A binder at this site on a bacterial VapC family toxin, from a type II toxin-antitoxin system, faces a mixed chemical problem. Nonpolar side chains lie among acidic ones and exposed backbone, and covering any polar group costs it the company of water.

The target sequence is: MRILLDTHIVLWALADSPRLSARAREVLTDPANDCWVSSGSVWEIVIKVALGKHHLGFPLAQLEAAIAEAGFQSLDVTMRHALAVEYVKTPHADPFDRLLLAQCEVETLRLLTTDKSLSQLHVALAC

The starting 65-residue minibinder is: MKNLSEEQIYYIRGSAKFLFEKRKRKLEKKGIELSEKGYYYLAWEPIKRIFLVDFSFEEFLEILK

Predicted starting complex, target first:
């Protein structure tokens, strides 16, 4: 299955956080799954680290290497992804979540998320 | 080991455990099984690269205890 990771899932996976559910861990470690990290999530992480809201335990410059070593693939944000946000039909105000949903639509990915309001969407994999 | 913060150790442990689990499942799908120590050996170089640390494999194993 081709899966786009919610930003918190990326952080929790890289730290093996106890916040990572057994379901999420199963999906992330299943060799049949192809897991992707958006550069939009990387940008959100950069912002949250600068605000003191997230900690990595390693230099931010190493985030790309950490993602790669975890066996995740990188997904760039394209002009097509950015424009597709217009068609995302969610009541959310969070622009990062809207971008991830747009990328799922354009790239035919399922979104792995713990966000209850997103997990009800057909594209979402609840964990 | 003297230069590692408690925070660095926390994240090294988590990252090593995740890499262990993911690589174990990947190799088992191919019919390959390593010892626990063998899977941590595969994680050792990636962990040094990610965290910009230089420790022996033995020192790495001590962190994981």
């Amino acid at each position: 299955m081709r899966i786009l990771l919610d930003t918190h899932i990326v952080l929790w996976a890289l730290a093996d956080s106890p916040r990572l559910s057994a379901r999420a861990r199963e999906v992330l470690t299943d060799p049949a799954n192809d897991c992707w990290v958006s550069s939009g999530s990387v940008w959100e992480i950069v912002i949250k680290v600068a605000l003191g809201k997230h900690h990595l335990g390693f230099p931010l410059a190493q985030l790309e290497a950490a993602i790669a070593e975890a066996g995740f693939q990188s997904l760039d944000v394209t002009m097509r992804h950015a424009l597709a946000v217009e068609y995302v039909k969610t009541p959310h105000a969070d622009p990062f979540d809207r971008l991830l949903l747009a990328q799922c639509e354009v790239e035919t990915l399922r979104l792995l998320t713990t966000d209850k309001s997103l997990s009800q969407l057909h594209v979402a994999l609840a964990c | 080991m003297k230069n590692l913060s408690e925070e660095q150790i926390y994240y090294i442990r988590g990252s090593a455990k995740f890499l262990f689990e993911k690589r174990k499942r990947k190799l088992e799908k191919k019919g390959i099984e390593l010892s626990e120590k063998g899977y941590y050996y595969l994680a050792w170089e990636p962990i040094k690269r990610i965290f910009l640390v230089d420790f022996s494999f033995e020192e790495f194993l001590e962190i994981l205890k």

Every structure here is a computed model, and every binding outcome is a prediction rather than a measurement. Each candidate is made from the parent, the best design so far, and compared with it. Residues belong to the binder unless marked as the target's.

## Candidate 1

What happens to binding with S15H and L19Y in helix 1? It is predicted to decrease. Both original residues only graze the target. H15 gains a hydrogen bond to the target's L14 backbone, but R23 loses its salt bridge to target E69 and R49 its backbone bond to target Q62. The bulkier rings may shift the fit.

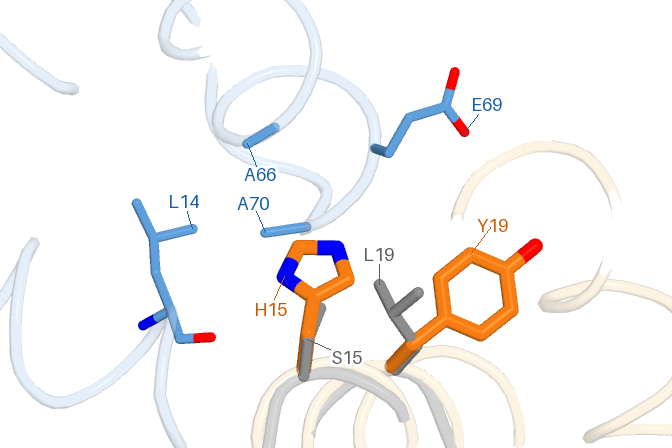
S15H and L19Y beside target L14, A66, E69 and A70, with old side chains gray, new ones orange and target residues blue. Here and below, any dashes link polar atoms that lie close in one sampled model; some don't hold up in repeat predictions, and the text doesn't count them.

## Candidate 2

Does the binder attach better after L19A and P46F? No, it is predicted to attach less well. A19 gives up light contact with target E69 and A70, while F46 in helix 2 rests on target E69 as proline does. These small contact changes do not clearly explain the decline.

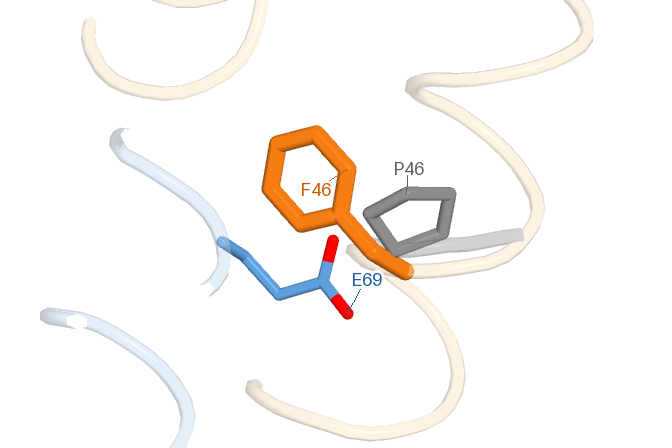
P46F beside target E69.

## Candidate 3

Is binding diminished by Y41D and R49H in helix 2? No, predicted binding is enhanced, and both swaps carry forward. Position 41 has no steady target contact either way. H49 keeps the backbone hydrogen bond to target Q62 but drops arginine's salt bridge to target E69, so the contacts leave the gain unexplained.

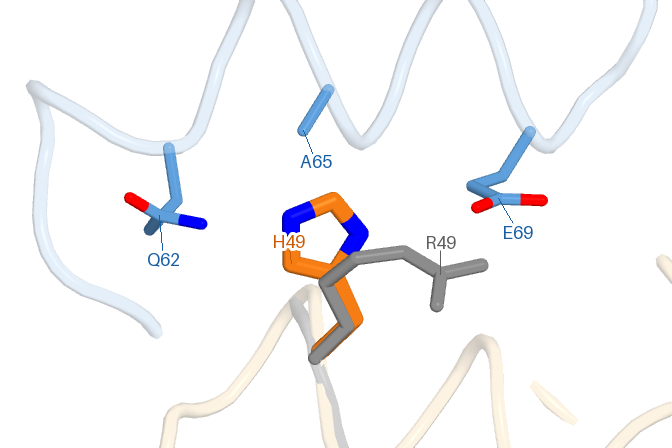
R49H near target Q62, A65 and E69.

## Candidate 4

Is binding preserved, improved or reduced following E7H and R25H in helix 1? Reduced, in the model. H7 sits more closely against target H55. H25 still hydrogen-bonds to target T29 but loses arginine's salt bridge and backbone bond to target E26, probably because histidine is shorter and mostly neutral.

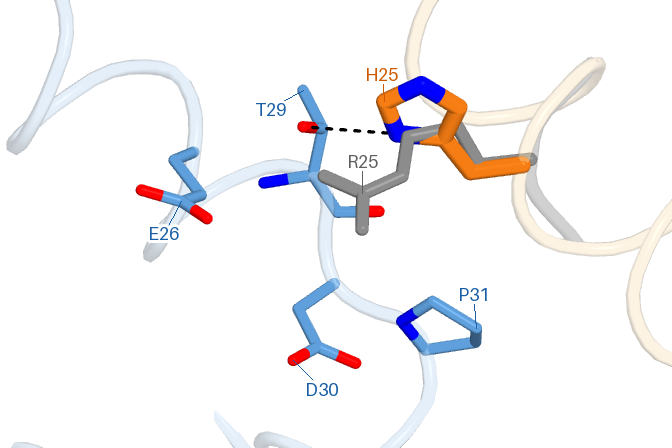
R25H near target E26, T29, D30 and P31.

## Candidate 5

What do F18A and E21F in helix 1 do to binding? Predicted binding falls sharply, and no reliable arrangement of the complex emerges. In the parent, F18 nestles among target A13, L28, T29 and F72, while E21 forms a salt bridge with target R25. Emptying that largely nonpolar patch is a plausible cause, though neither swap is tested alone.

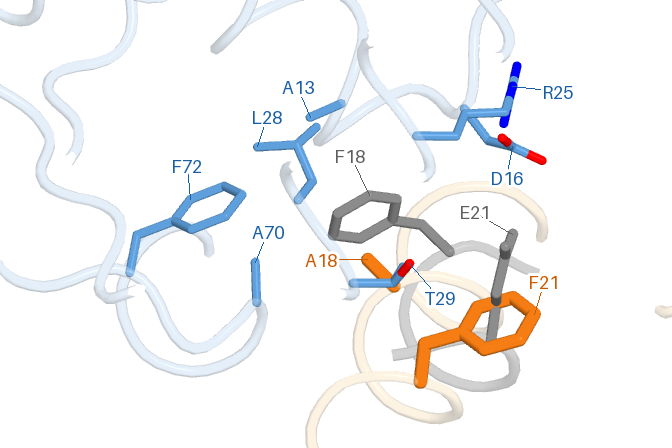
F18A and E21F with target A13, R25, L28, T29 and F72.

## Candidate 6

After E21V and K29Y in helix 1, does the binder attach better? Yes, it is predicted to, and this becomes the parent. V21 keeps contact with target T29 while giving up the salt bridge to target R25. Y29 replaces lysine against target P31, and K22 now reaches target F72. Valine's methyl groups may suit threonine, and aromatic rings often stack well on proline.

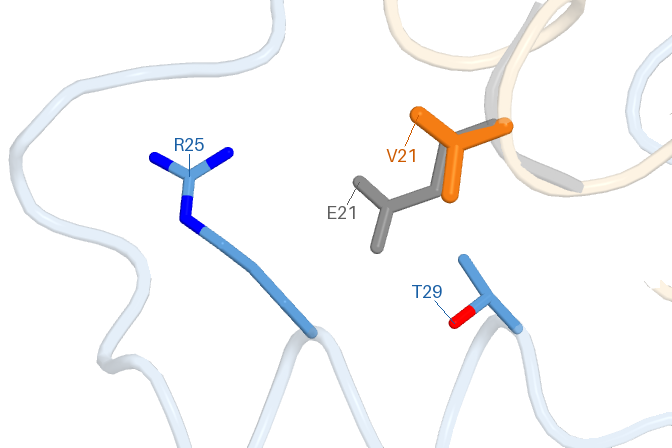
E21V beside target R25 and T29.

## Candidate 7

Is binding diminished in the variant with F18N and R23Y? Yes, greatly, by prediction. N18 trades the ring's packing for hydrogen bonds to target R25 and the target's A13 backbone. Further along helix 1, Y23 loses arginine's salt bridge and backbone bond to target E69. The new polar contacts apparently cannot repay these losses.

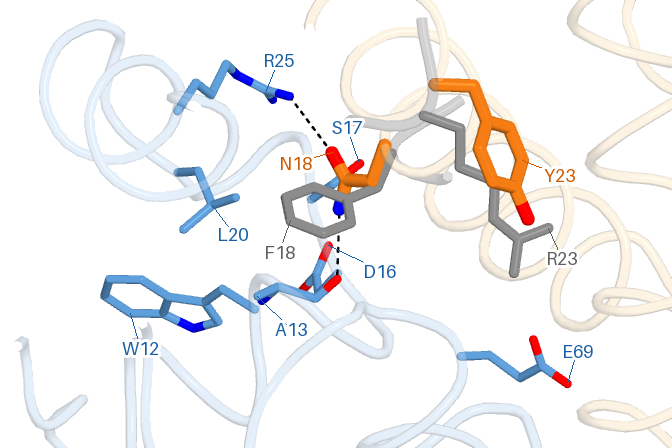
F18N and R23Y with target A13, D16, R25 and E69.

## Candidate 8

Do K17D and L52A preserve, improve or reduce binding? They reduce predicted binding. K17 in helix 1 forms a salt bridge with target D16, whereas D17 puts like charges together. In the loop after helix 2, L52 lies against target P59 and Q62, but alanine only brushes the proline. Repulsion and lost packing probably both contribute.

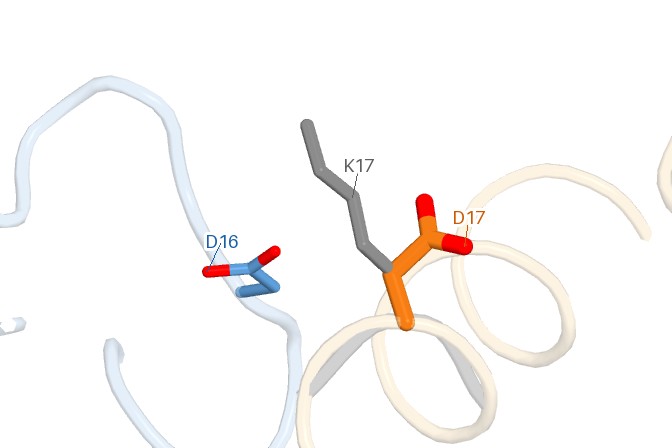
K17D beside target D16.

## Candidate 9

What happens when E7S and R25W are introduced? Predicted binding drops steeply, and the binder cannot be placed with confidence. The parent's E7 hardly meets target H55, whereas R25 bonds to target E26 and T29 and lies along target D30 and P31. Replacing that flexible cation with a bulky, neutral ring is the likelier cause.

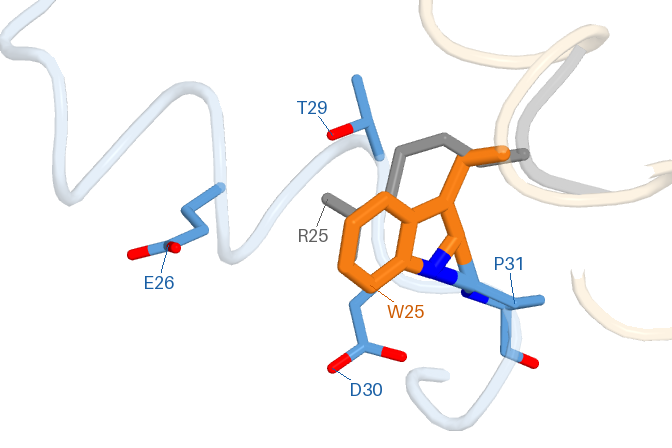
R25W with target E26, T29, D30 and P31.

## Candidate 10

Does the binder attach better with G14R, K22M, R23K and P46Y? No, far less well in the model. R14 gains a salt bridge to target D16, and Y46 keeps contact with target E69. However, M22 cannot donate lysine's hydrogen bond to the target's L28 backbone, K23 barely reaches target E69, and F18 leaves target L28 and T29. Keeping the charge at position 23 does not secure its salt bridge here.

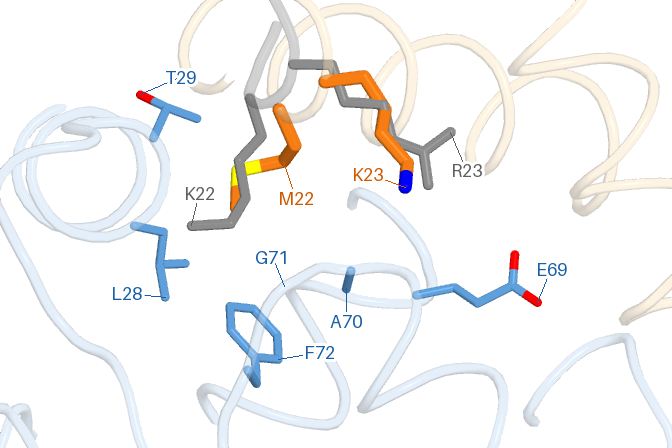
K22M and R23K near target L28, T29, E69 and G71.

## Candidate 11

Do E7R, Y10Q, Y11F and R25I in helix 1 diminish binding? Yes, predicted binding is much diminished, with no dependable pose to inspect. In the parent, positions 7 and 10 only skim the target, while Y11 lies against target A15, H55, L56 and G57. Phenylalanine retains a ring, but isoleucine cannot reproduce R25's polar bonds, making R25I a suspect.

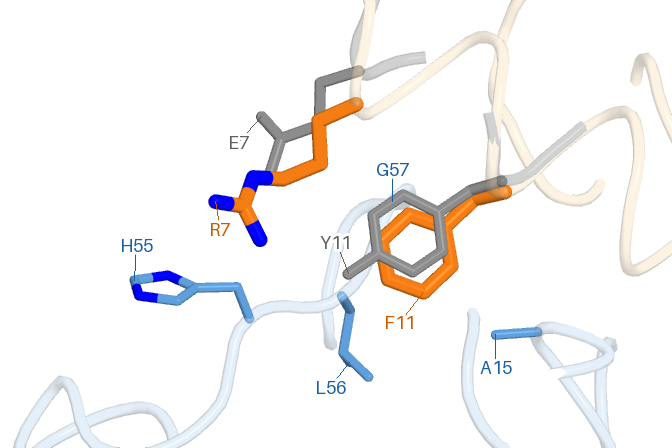
Y11F and E7R with target A15, H55, L56 and G57.

## Candidate 12

Is binding preserved, improved or reduced after Y11Q and L52R? The prediction is that it is reduced. Q11 touches only target G57, abandoning target A15, H55 and L56. R52 keeps leucine's partners and adds a hydrogen bond to target Q62, which seems too little to replace tyrosine's broad face.

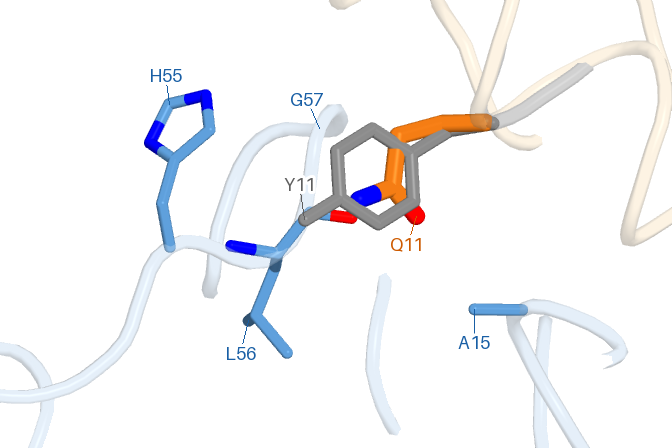
Y11Q beside target A15, H55, L56 and G57.

## Candidate 13

How does binding respond to K22R and R25H? It decreases in the model. R22 stays positive but bonds to the target backbone at A70 and G71 instead of L28. H25 again loses target E26, and F18 slips off target T29. The repeat casts suspicion on R25H without isolating it.

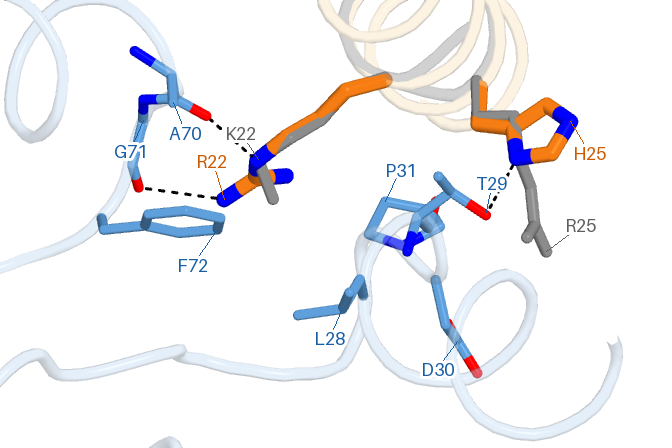
K22R and R25H near target L28, T29, A70 and G71.

## Candidate 14

Does the binder attach better after Y29H and E33N? No, predicted attachment is about as before, and the parent stays. Histidine rests on target P31 as tyrosine does, suggesting that either ring serves. Loop position 33 makes no lasting target contact in either form.

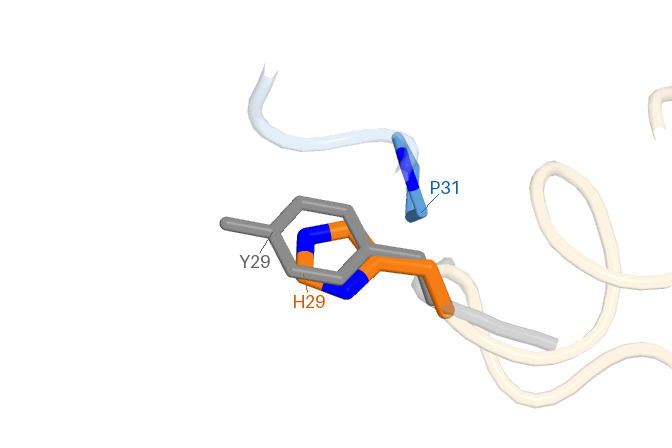
Y29H beside target P31.

## Candidate 15

Is binding diminished with K17R, E28Q, K30E and I50V? No, it is predicted to be enhanced, and all four swaps are kept. R17 retains the salt bridge to target D16 and adds a bond to its backbone. V50 in helix 2 keeps isoleucine's contacts with target F58, A66 and E69 and adds target A65, while H49 gains a hydrogen bond to target E69. Positions 28 and 30 make no steady contact, so K17R and I50V are the likelier contributors.

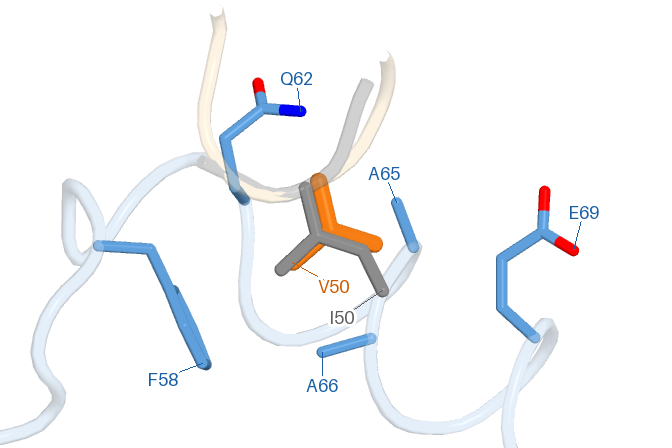
I50V among target F58, A65, A66 and E69.

## Candidate 16

Following E7L, L19V, K22M and L52Q, is binding preserved, improved or reduced? Computed binding is reduced. L7 gains packing against target H55 and G57, and V19 remains peripheral. M22 again forfeits the bond to the target's L28 backbone, and Q52 loses target P59. Those losses may outweigh the added packing.

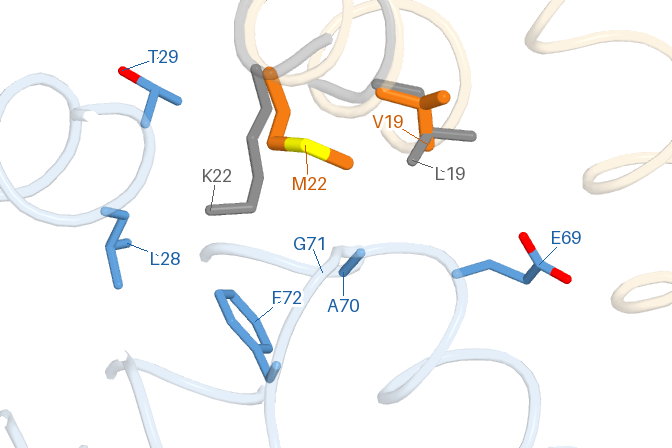
K22M and L19V near target L28, T29, E69 and A70.

## What the site asks for

Candidate 15 is the best design overall, with a confidently modeled interface and far better predicted binding than the start. It carries K17R, E21V, E28Q, K29Y, K30E, Y41D, R49H and I50V.

Its sequence is: MKNLSEEQIYYIRGSARFLFVKRKRKLQYEGIELSEKGYYDLAWEPIKHVFLVDFSFEEFLEILK

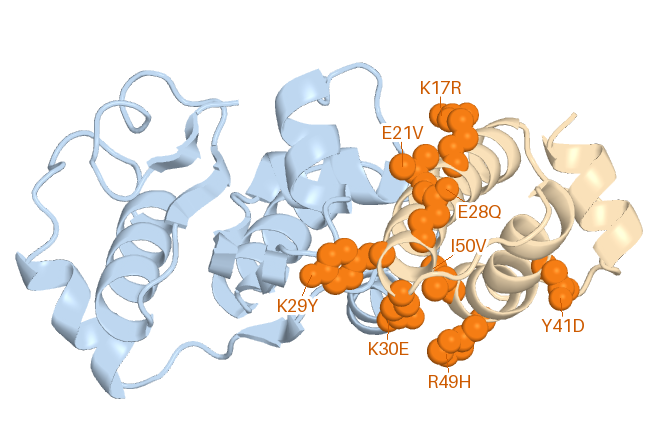
The final complex, with the target pale blue, the binder pale orange and side chains that differ from the start as orange spheres.

What does this target want from a binder? Swaps always come in groups here, so individual preferences are inferred. The predictions favor aromatic rings on helix 1: Y11 against the target's H55 to G57 loop, and F18 among target A13, L28 and F72. They also favor long, positive side chains, with R17, R23 and R25 meeting target D16, E69 and E26 respectively, and K22 bonding to the target's L28 backbone. Nonpolar packing completes the interface, with V21 on target T29, a ring at 29 on target P31, and V50, F51 and L52 around target F58 and P59.

The predictions disfavor designs that remove the rings at 11 or 18, replace K22, R23 or R25, shrink L52, or set an acid beside target D16. The salt bridges from positions 21 and 49 appear dispensable, but a new hydrogen bond elsewhere is not expected to make up for disturbing the central contacts of helix 1.